A binder for this bacterial diguanylate cyclase faces a chemically mixed surface, where leucine, methionine and aromatic side chains lie among arginines, lysines and polar amides, largely on helices. The problem is to cover the greasy parts while leaving the charged and polar groups either a partner or access to water.

Target sequence: MTNLKTIIVISKDVVLTSIVDRLLKDSYTIVDFSTIQSSLDYIYSSSPDLMIIDISPDDVFAVTLLNEIKSDPIFGRLPVLAVFDDQFVVYDWDSMLIDDYLRKSCLEVELIATVGLCIHRAERMVEVNPLTRLPGNIAIIKQIQKRLDNNEVFALAYADLDYFKPYNDRYGFSRGDEVLKMIGRLILNTVRQNQAHGSFVGHIGGDDFVFIMDMEYIEKTAGEIIDNFNKIIPTFYDYDDRARGFIESVDREGNKRTFPFIGISIGVAHNRFRKFSHYGEIAEVASEMKKYAKCAGGSCFKIDKRHIESVNQRAL

The starting design is a 66-residue minibinder with two helices joined by a loop: MSEENKKILKISNERFQIVVEKMEEVNKMQGFMEKEKLEKEFEFLRKKMFILLDIMFELIIEDDRE

Predicted starting complex, target first:
Amino acid sequence: MTNLKTIIVISKDVVLTSIVDRLLKDSYTIVDFSTIQSSLDYIYSSSPDLMIIDISPDDVFAVTLLNEIKSDPIFGRLPVLAVFDDQFVVYDWDSMLIDDYLRKSCLEVELIATVGLCIHRAERMVEVNPLTRLPGNIAIIKQIQKRLDNNEVFALAYADLDYFKPYNDRYGFSRGDEVLKMIGRLILNTVRQNQAHGSFVGHIGGDDFVFIMDMEYIEKTAGEIIDNFNKIIPTFYDYDDRARGFIESVDREGNKRTFPFIGISIGVAHNRFRKFSHYGEIAEVASEMKKYAKCAGGSCFKIDKRHIESVNQRAL
Amino acid sequence: MSEENKKILKISNERFQIVVEKMEEVNKMQGFMEKEKLEKEFEFLRKKMFILLDIMFELIIEDDRE
């Protein structure tokens, strides 16, 4: 109690509370309640570090109380981990103010890690800023030019989304913004997982992104970004479009057209065998490689593999 | 980055990759699962993905400020 973080568990399911107690009691102080109502005095007086709640979204009274707690400027910082029955389908995620969730069948495998992440996130809570907090064009130019001026060897990658405009036309800009948030997060996380120091990620604008890495990491990183993006992107389409593998729209001339799913094209330039004096020179090579990736059908990367004496004389 | 934060980043990334693998598995079940159930499973996985991506993002941004 005095040295351990406190978790309250709200459930009438004795099997669930037994599993949770067994998994967590060695690391946390656990306090069980049968209803959210019975926990209120404890929450307001003892300030627990996490609530685990076995809740049905159909329980309007319990959801209302949960949302009142979460909306409070003082007590709303209590992280909430919801546990759902496996067969239950959530139709309106916005109606429940929860921080994370699990299915009952996943408790043995996922509970310990998820609890740790919930508590950690709450301890470091900051106000959520707009998705694109990545450095902008001025910072990108400075990062490229500084490395050139210092004679550093690096790879410069330009990335953008294939067929993003047709997606926005089909589904609206709000849905498109979720895709941009996803790809911005994916790029930054992948780059920093592979090279924690000395790398850089920036956002030019729209669906255009930039990253800079040491030569040894760039191909693996680009491949991982594309592979993960391709696995994730189907989830951003409605059922019928996903089943067909394309979307339909009408062009400005009134003709019916089909468009593939969004892809990501990455063009990579580097200065291992060629010296550049100005950021625009290496950026032009990266942009050209990006065009080659698009011409190859998208969802791929192209790296300038031309060597030393012939780079300026051959288009790739 | 602190050792505690490095551990959290590693765990978050491992969980993220599991979610991506589940997304791929569910996509392969197109045609074998009821339409509504399939769509709700994707929504569940997408929301989990963003939770994990946001955790990792905030750790990275915090480290860059230091």

All structures and binding effects described here are computed, and none is measured. Each candidate makes a single swap in the parent, the best design so far.

The first candidate is L59->N, on binder helix 2, where the leucine only grazes target H120 and R124. The sequence containing L59->N is predicted to bind with about the same tightness. The asparagine finds no lasting partner. Elsewhere, binder L53 gains a backbone hydrogen bond to target N189, and binder K35 loses its salt bridge to target D240. The leucine probably contributes little, and the starting design remains the parent.

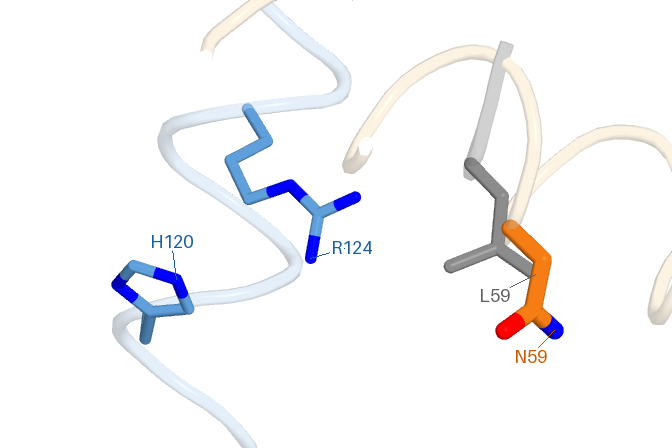
L59->N beside target H120 and R124, with the old side chain in gray, the new one in orange and target residues in blue. In every panel, a dashed line is a polar contact in that particular model; the text follows the consensus of the predictions, so the two can differ.

E62->F replaces a helix 2 glutamate that forms a salt bridge with target R124. In the model, this candidate is on par with the parent. The phenylalanine settles against nothing on the target, so the ion pair goes unreplaced, but binder R65 also ceases to sit near the like charge of target R133. Either these changes offset each other or neither matters much. The swap is not kept.

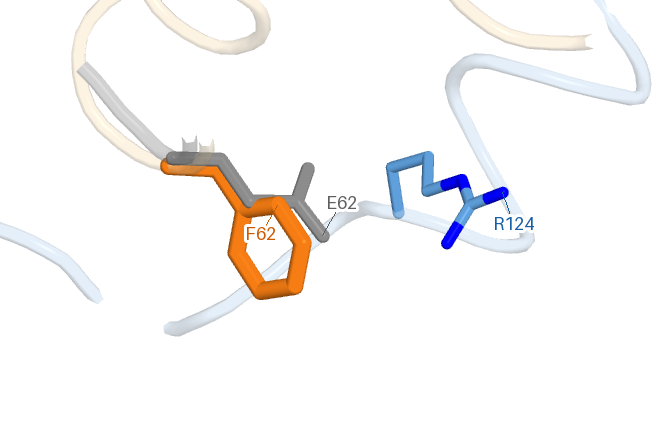
E62->F, shown with target R124.

F57->M alters a helix 2 phenylalanine that lies against target R133, R185 and L188. For this swap, the model expects binding to hold. Methionine still reaches R185 and L188, though not R133. The salt bridges from binder K35 to target D240 and binder D54 to target K181 disappear, as does the close approach of binder R65 to R133. A flexible nonpolar chain appears able to stand in for the ring. The parent keeps F57.

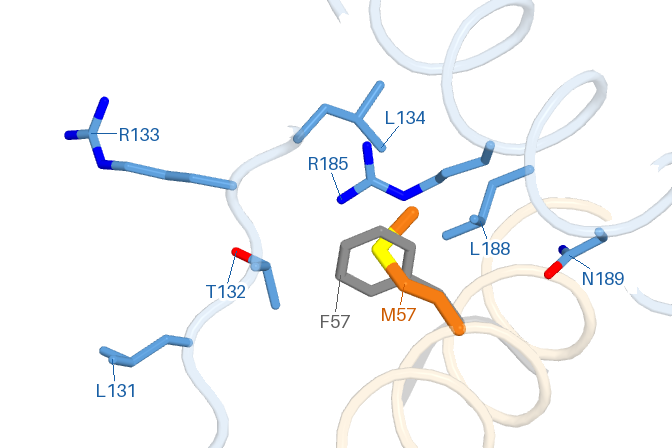
F57->M among target residues including R133, R185 and L188.

F44->Y adds a hydroxyl to a helix 2 ring that touches target F84, W93, Y101 and R103, in a residue whose backbone hydrogen bonds to Y101. The predicted grip of this variant on the target tightens. Tyrosine retains all of those contacts except F84, while binder K35 loses its pairing with target D240. The hydroxyl might suit a partly exposed position, but it has no identified partner, and the contacts do not explain the gain. This candidate becomes the parent.

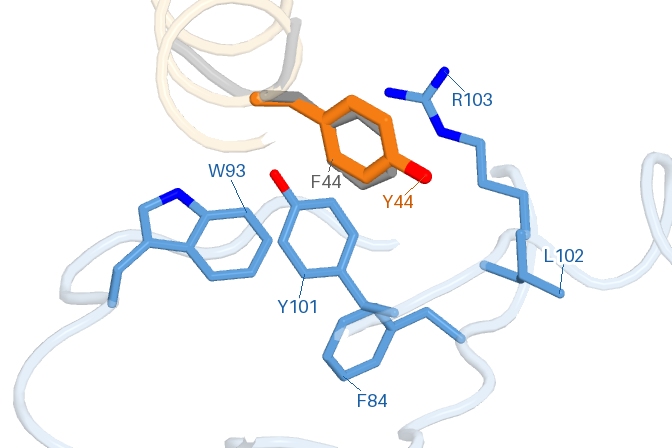
F44->Y with target F84, W93, Y101, L102 and R103.

M56->T puts threonine in place of a helix 2 methionine that rests against target N189. Introduced into this binder, the swap is predicted to impair binding. Threonine still touches N189, and binder R15 picks up a contact with target E110. Since the partner at this position is unchanged, the likely cost is that a shorter, more polar side chain covers it less well. The swap is dropped.

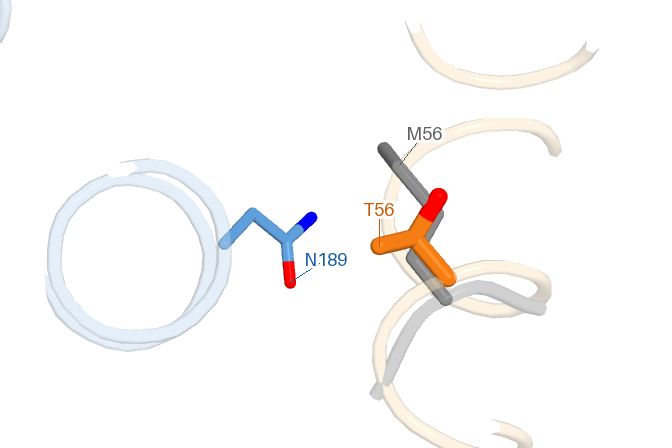
M56->T next to target N189.

F57->E places a carboxylate where the helix 2 phenylalanine meets target R133, R185 and L188. Per the model, binding moves sharply downward relative to the parent. The glutamate does form a salt bridge with R185 and still touches L188, but binder D54 and E58 lose their bridges to target K181 and R133. New contacts from binder E4, L9 and Q30 to target H120, Q193 and Y239, respectively, do not compensate.

Because methionine is tolerated here, the position probably needs nonpolar bulk against the leucine and the hydrocarbon stems of the arginines. An added acid may also compete with its acidic neighbors for the same positive patch. F57 stays.

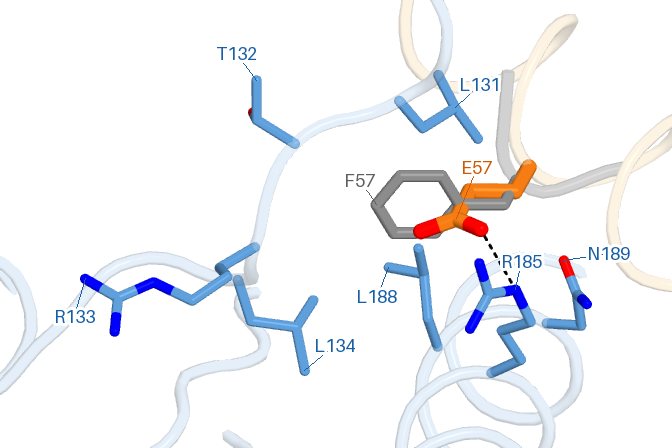
F57->E with the surrounding target residues, including R133, R185, L188 and N189.

L38->A trims a leucine early in helix 2 that leans on target Y239. The sequence containing L38->A is expected to bind about as tightly as the parent. Alanine still contacts Y239. Nearby, binder Q30 meets target R242, binder K35 regains its bridge to target D240, and binder E39 hydrogen bonds to the Y239 backbone. The leucine's bulk seems dispensable, perhaps because its neighbors adjust. The parent is unchanged.

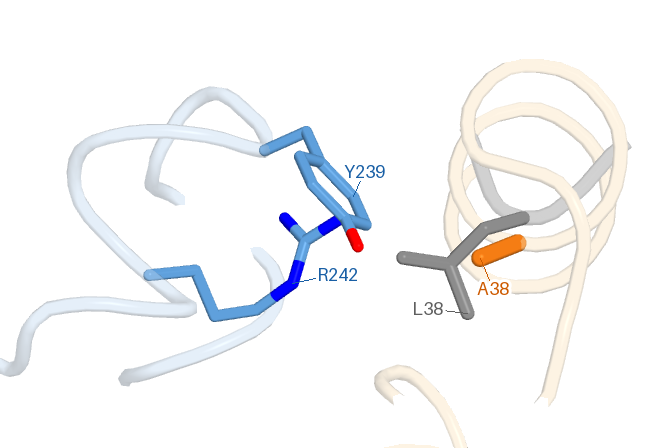
L38->A near target Y239 and R242.

Q17->N shortens a helix 1 glutamine that makes only glancing contact with target N228. The computed result is a binder comparable to the parent. Asparagine holds its amide closer to the backbone and has no persistent target contact, which suggests that the original touch is worth little in this parent. Q17 is retained.

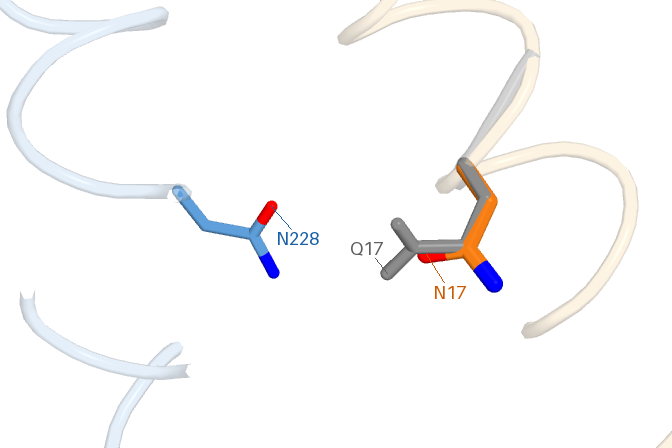
Q17->N, shown with target N228.

M23->R exchanges a helix 1 methionine lying against target I232 and T235 for arginine. The model expects binding to fall steeply. It can no longer place the binder on the target with confidence, so there are no reliable new contacts to read. A plausible inference is that methionine occupies a snug, largely nonpolar spot, where a guanidinium group would shed water without finding a countercharge. The swap is discarded.

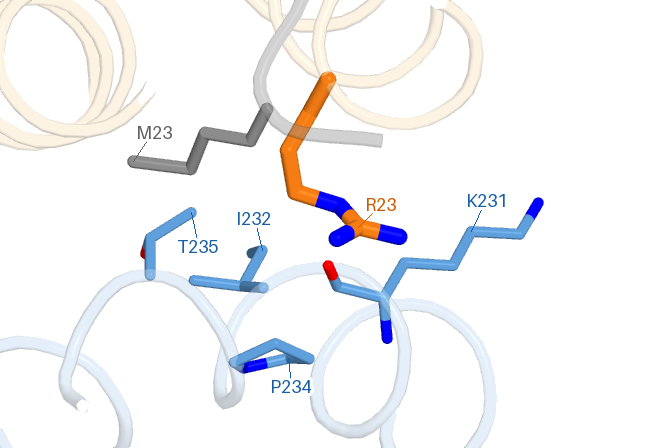
M23->R with target K231, I232, P234 and T235.

R46->S changes a helix 2 arginine that lies along target T235 and F236 and hydrogen bonds to the T235 backbone. The modelled grip of this variant loosens. Serine just brushes T235, with neither the hydrogen bond nor the F236 contact, although binder Q30 gains a contact with target R242. Serine is probably too short to span the gap, and the parent keeps its arginine.

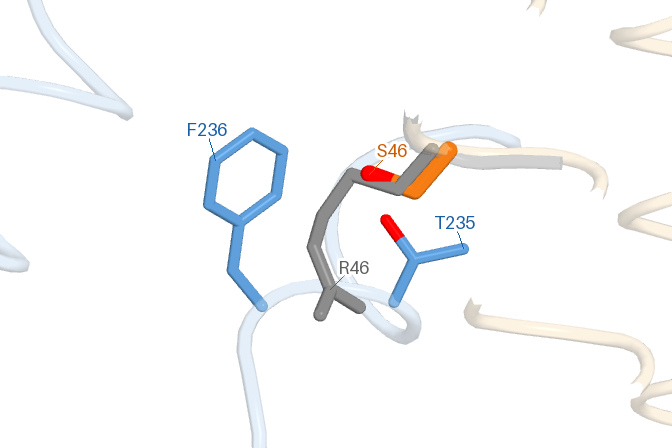
R46->S beside target T235 and F236.

M56->I returns to the helix 2 methionine that contacts target N189. When introduced into the parent, it improves predicted binding. Isoleucine also sits against N189, while binder N13 gains a hydrogen bond to that same asparagine and binder D63 forms a salt bridge with target R192.

Threonine and isoleucine both branch at the beta carbon, so branching alone cannot account for their opposite outcomes. The larger, wholly nonpolar isoleucine likely fills the space better than threonine, and it is less floppy than methionine. The new parent carries Y44 and I56.

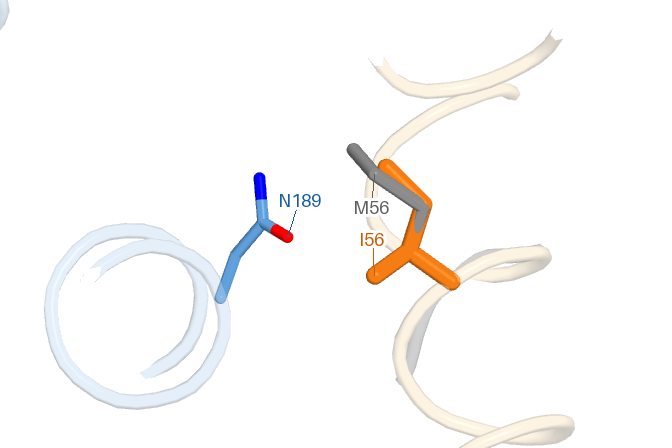
M56->I next to target N189.

R46->K substitutes lysine for the helix 2 arginine that touches target T235 and F236 and donates a hydrogen bond to the T235 backbone. Per the model, binding moves neither up nor down to any clear degree. Lysine stays against both residues and trades the hydrogen bond for a salt bridge with target E178, while binder Q30 loses contact with target Y239. Read alongside the serine result, this suggests that a long, positively charged side chain matters more than that particular hydrogen bond. The swap is not carried forward.

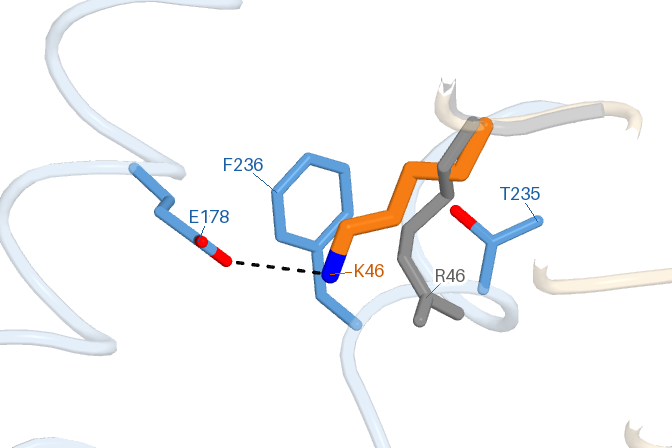
R46->K with target E178, T235 and F236.

N13->R replaces a helix 1 asparagine that hydrogen bonds to target N189 and touches target Q193. By prediction, this is a better binder than the parent. Arginine makes the same kinds of contact with the same partners, and binder D63 loses its bridge to target R192. The longer side chain may reach N189 with better geometry, though the contacts alone leave the gain unexplained. R13 joins Y44 and I56 in the parent.

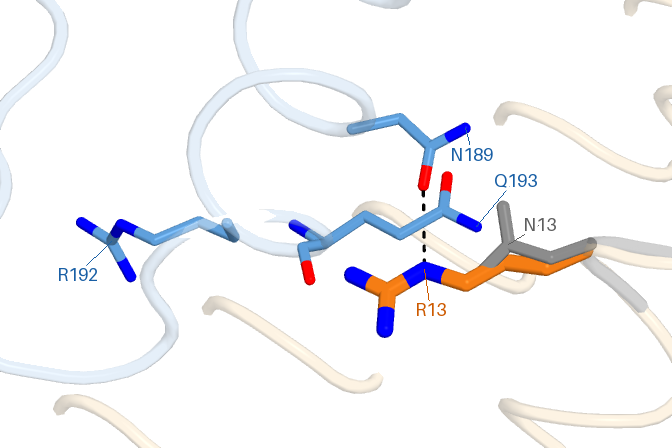
N13->R near target N189, R192 and Q193.

M29->Q changes a methionine at the end of helix 1 that has no regular contact with the target. For this swap, the model expects binding to hold. Glutamine likewise makes no lasting contact, so the change in polarity probably goes unfelt at the interface. The parent keeps M29.

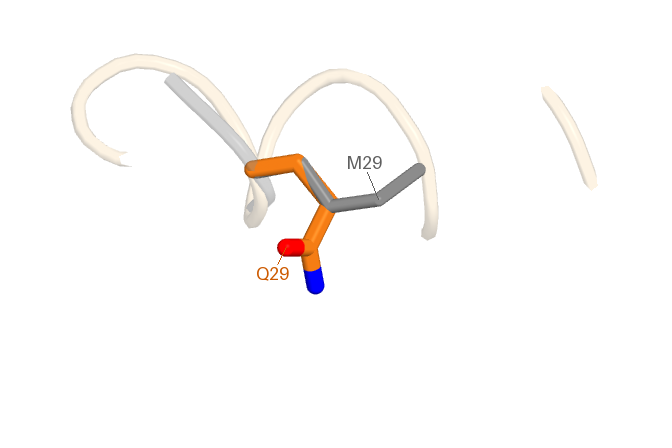
M29->Q, with no target residue close enough to be drawn.

The best design overall is N13->R/F44->Y/M56->I, which is predicted to bind far better than the start and has a confidently modelled interface.

Final sequence: MSEENKKILKISRERFQIVVEKMEEVNKMQGFMEKEKLEKEFEYLRKKMFILLDIIFELIIEDDRE

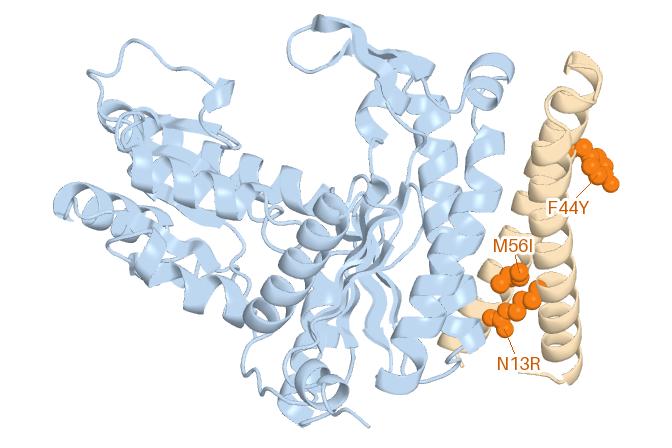
The final complex, with the target in pale blue, the binder in pale orange and the side chains of N13->R/F44->Y/M56->I as orange spheres.

The predictions favor a binder that lays nonpolar side chains along the target segments E178 to Q193 and N228 to A243. Binder F16, V20, M23, F42, M49 and F50 together cover target M182, L186, I232, T235 and F236, while binder L53, I56, F57 and I60 cover target R185, L188, N189 and R192. Of these, only positions 23, 56 and 57 are tested by swaps. The model prefers methionine to arginine at 23, ranks isoleucine above methionine and threonine at 56, and accepts phenylalanine or methionine at 57.

Around that core, the predictions favor long side chains with polar tips: arginine at binder position 13, and arginine or lysine at 46. Binder E24, E39, D54, E58 and D64 pair with target K231, R242, R185, R133 and R192, respectively, though their individual worth is untested. Tyrosine is favored at binder position 44 for unclear reasons, since the final modelled interface includes neither it nor any of the starting contacts with the target region from F84 to R124. Binder positions 17, 29, 38, 59 and 62 tolerate the swaps tried.

The changes to avoid, by these predictions, are a charge in place of the nonpolar side chain at binder position 23 or 57, even where a salt bridge is on offer, and a short polar residue at 46 or 56.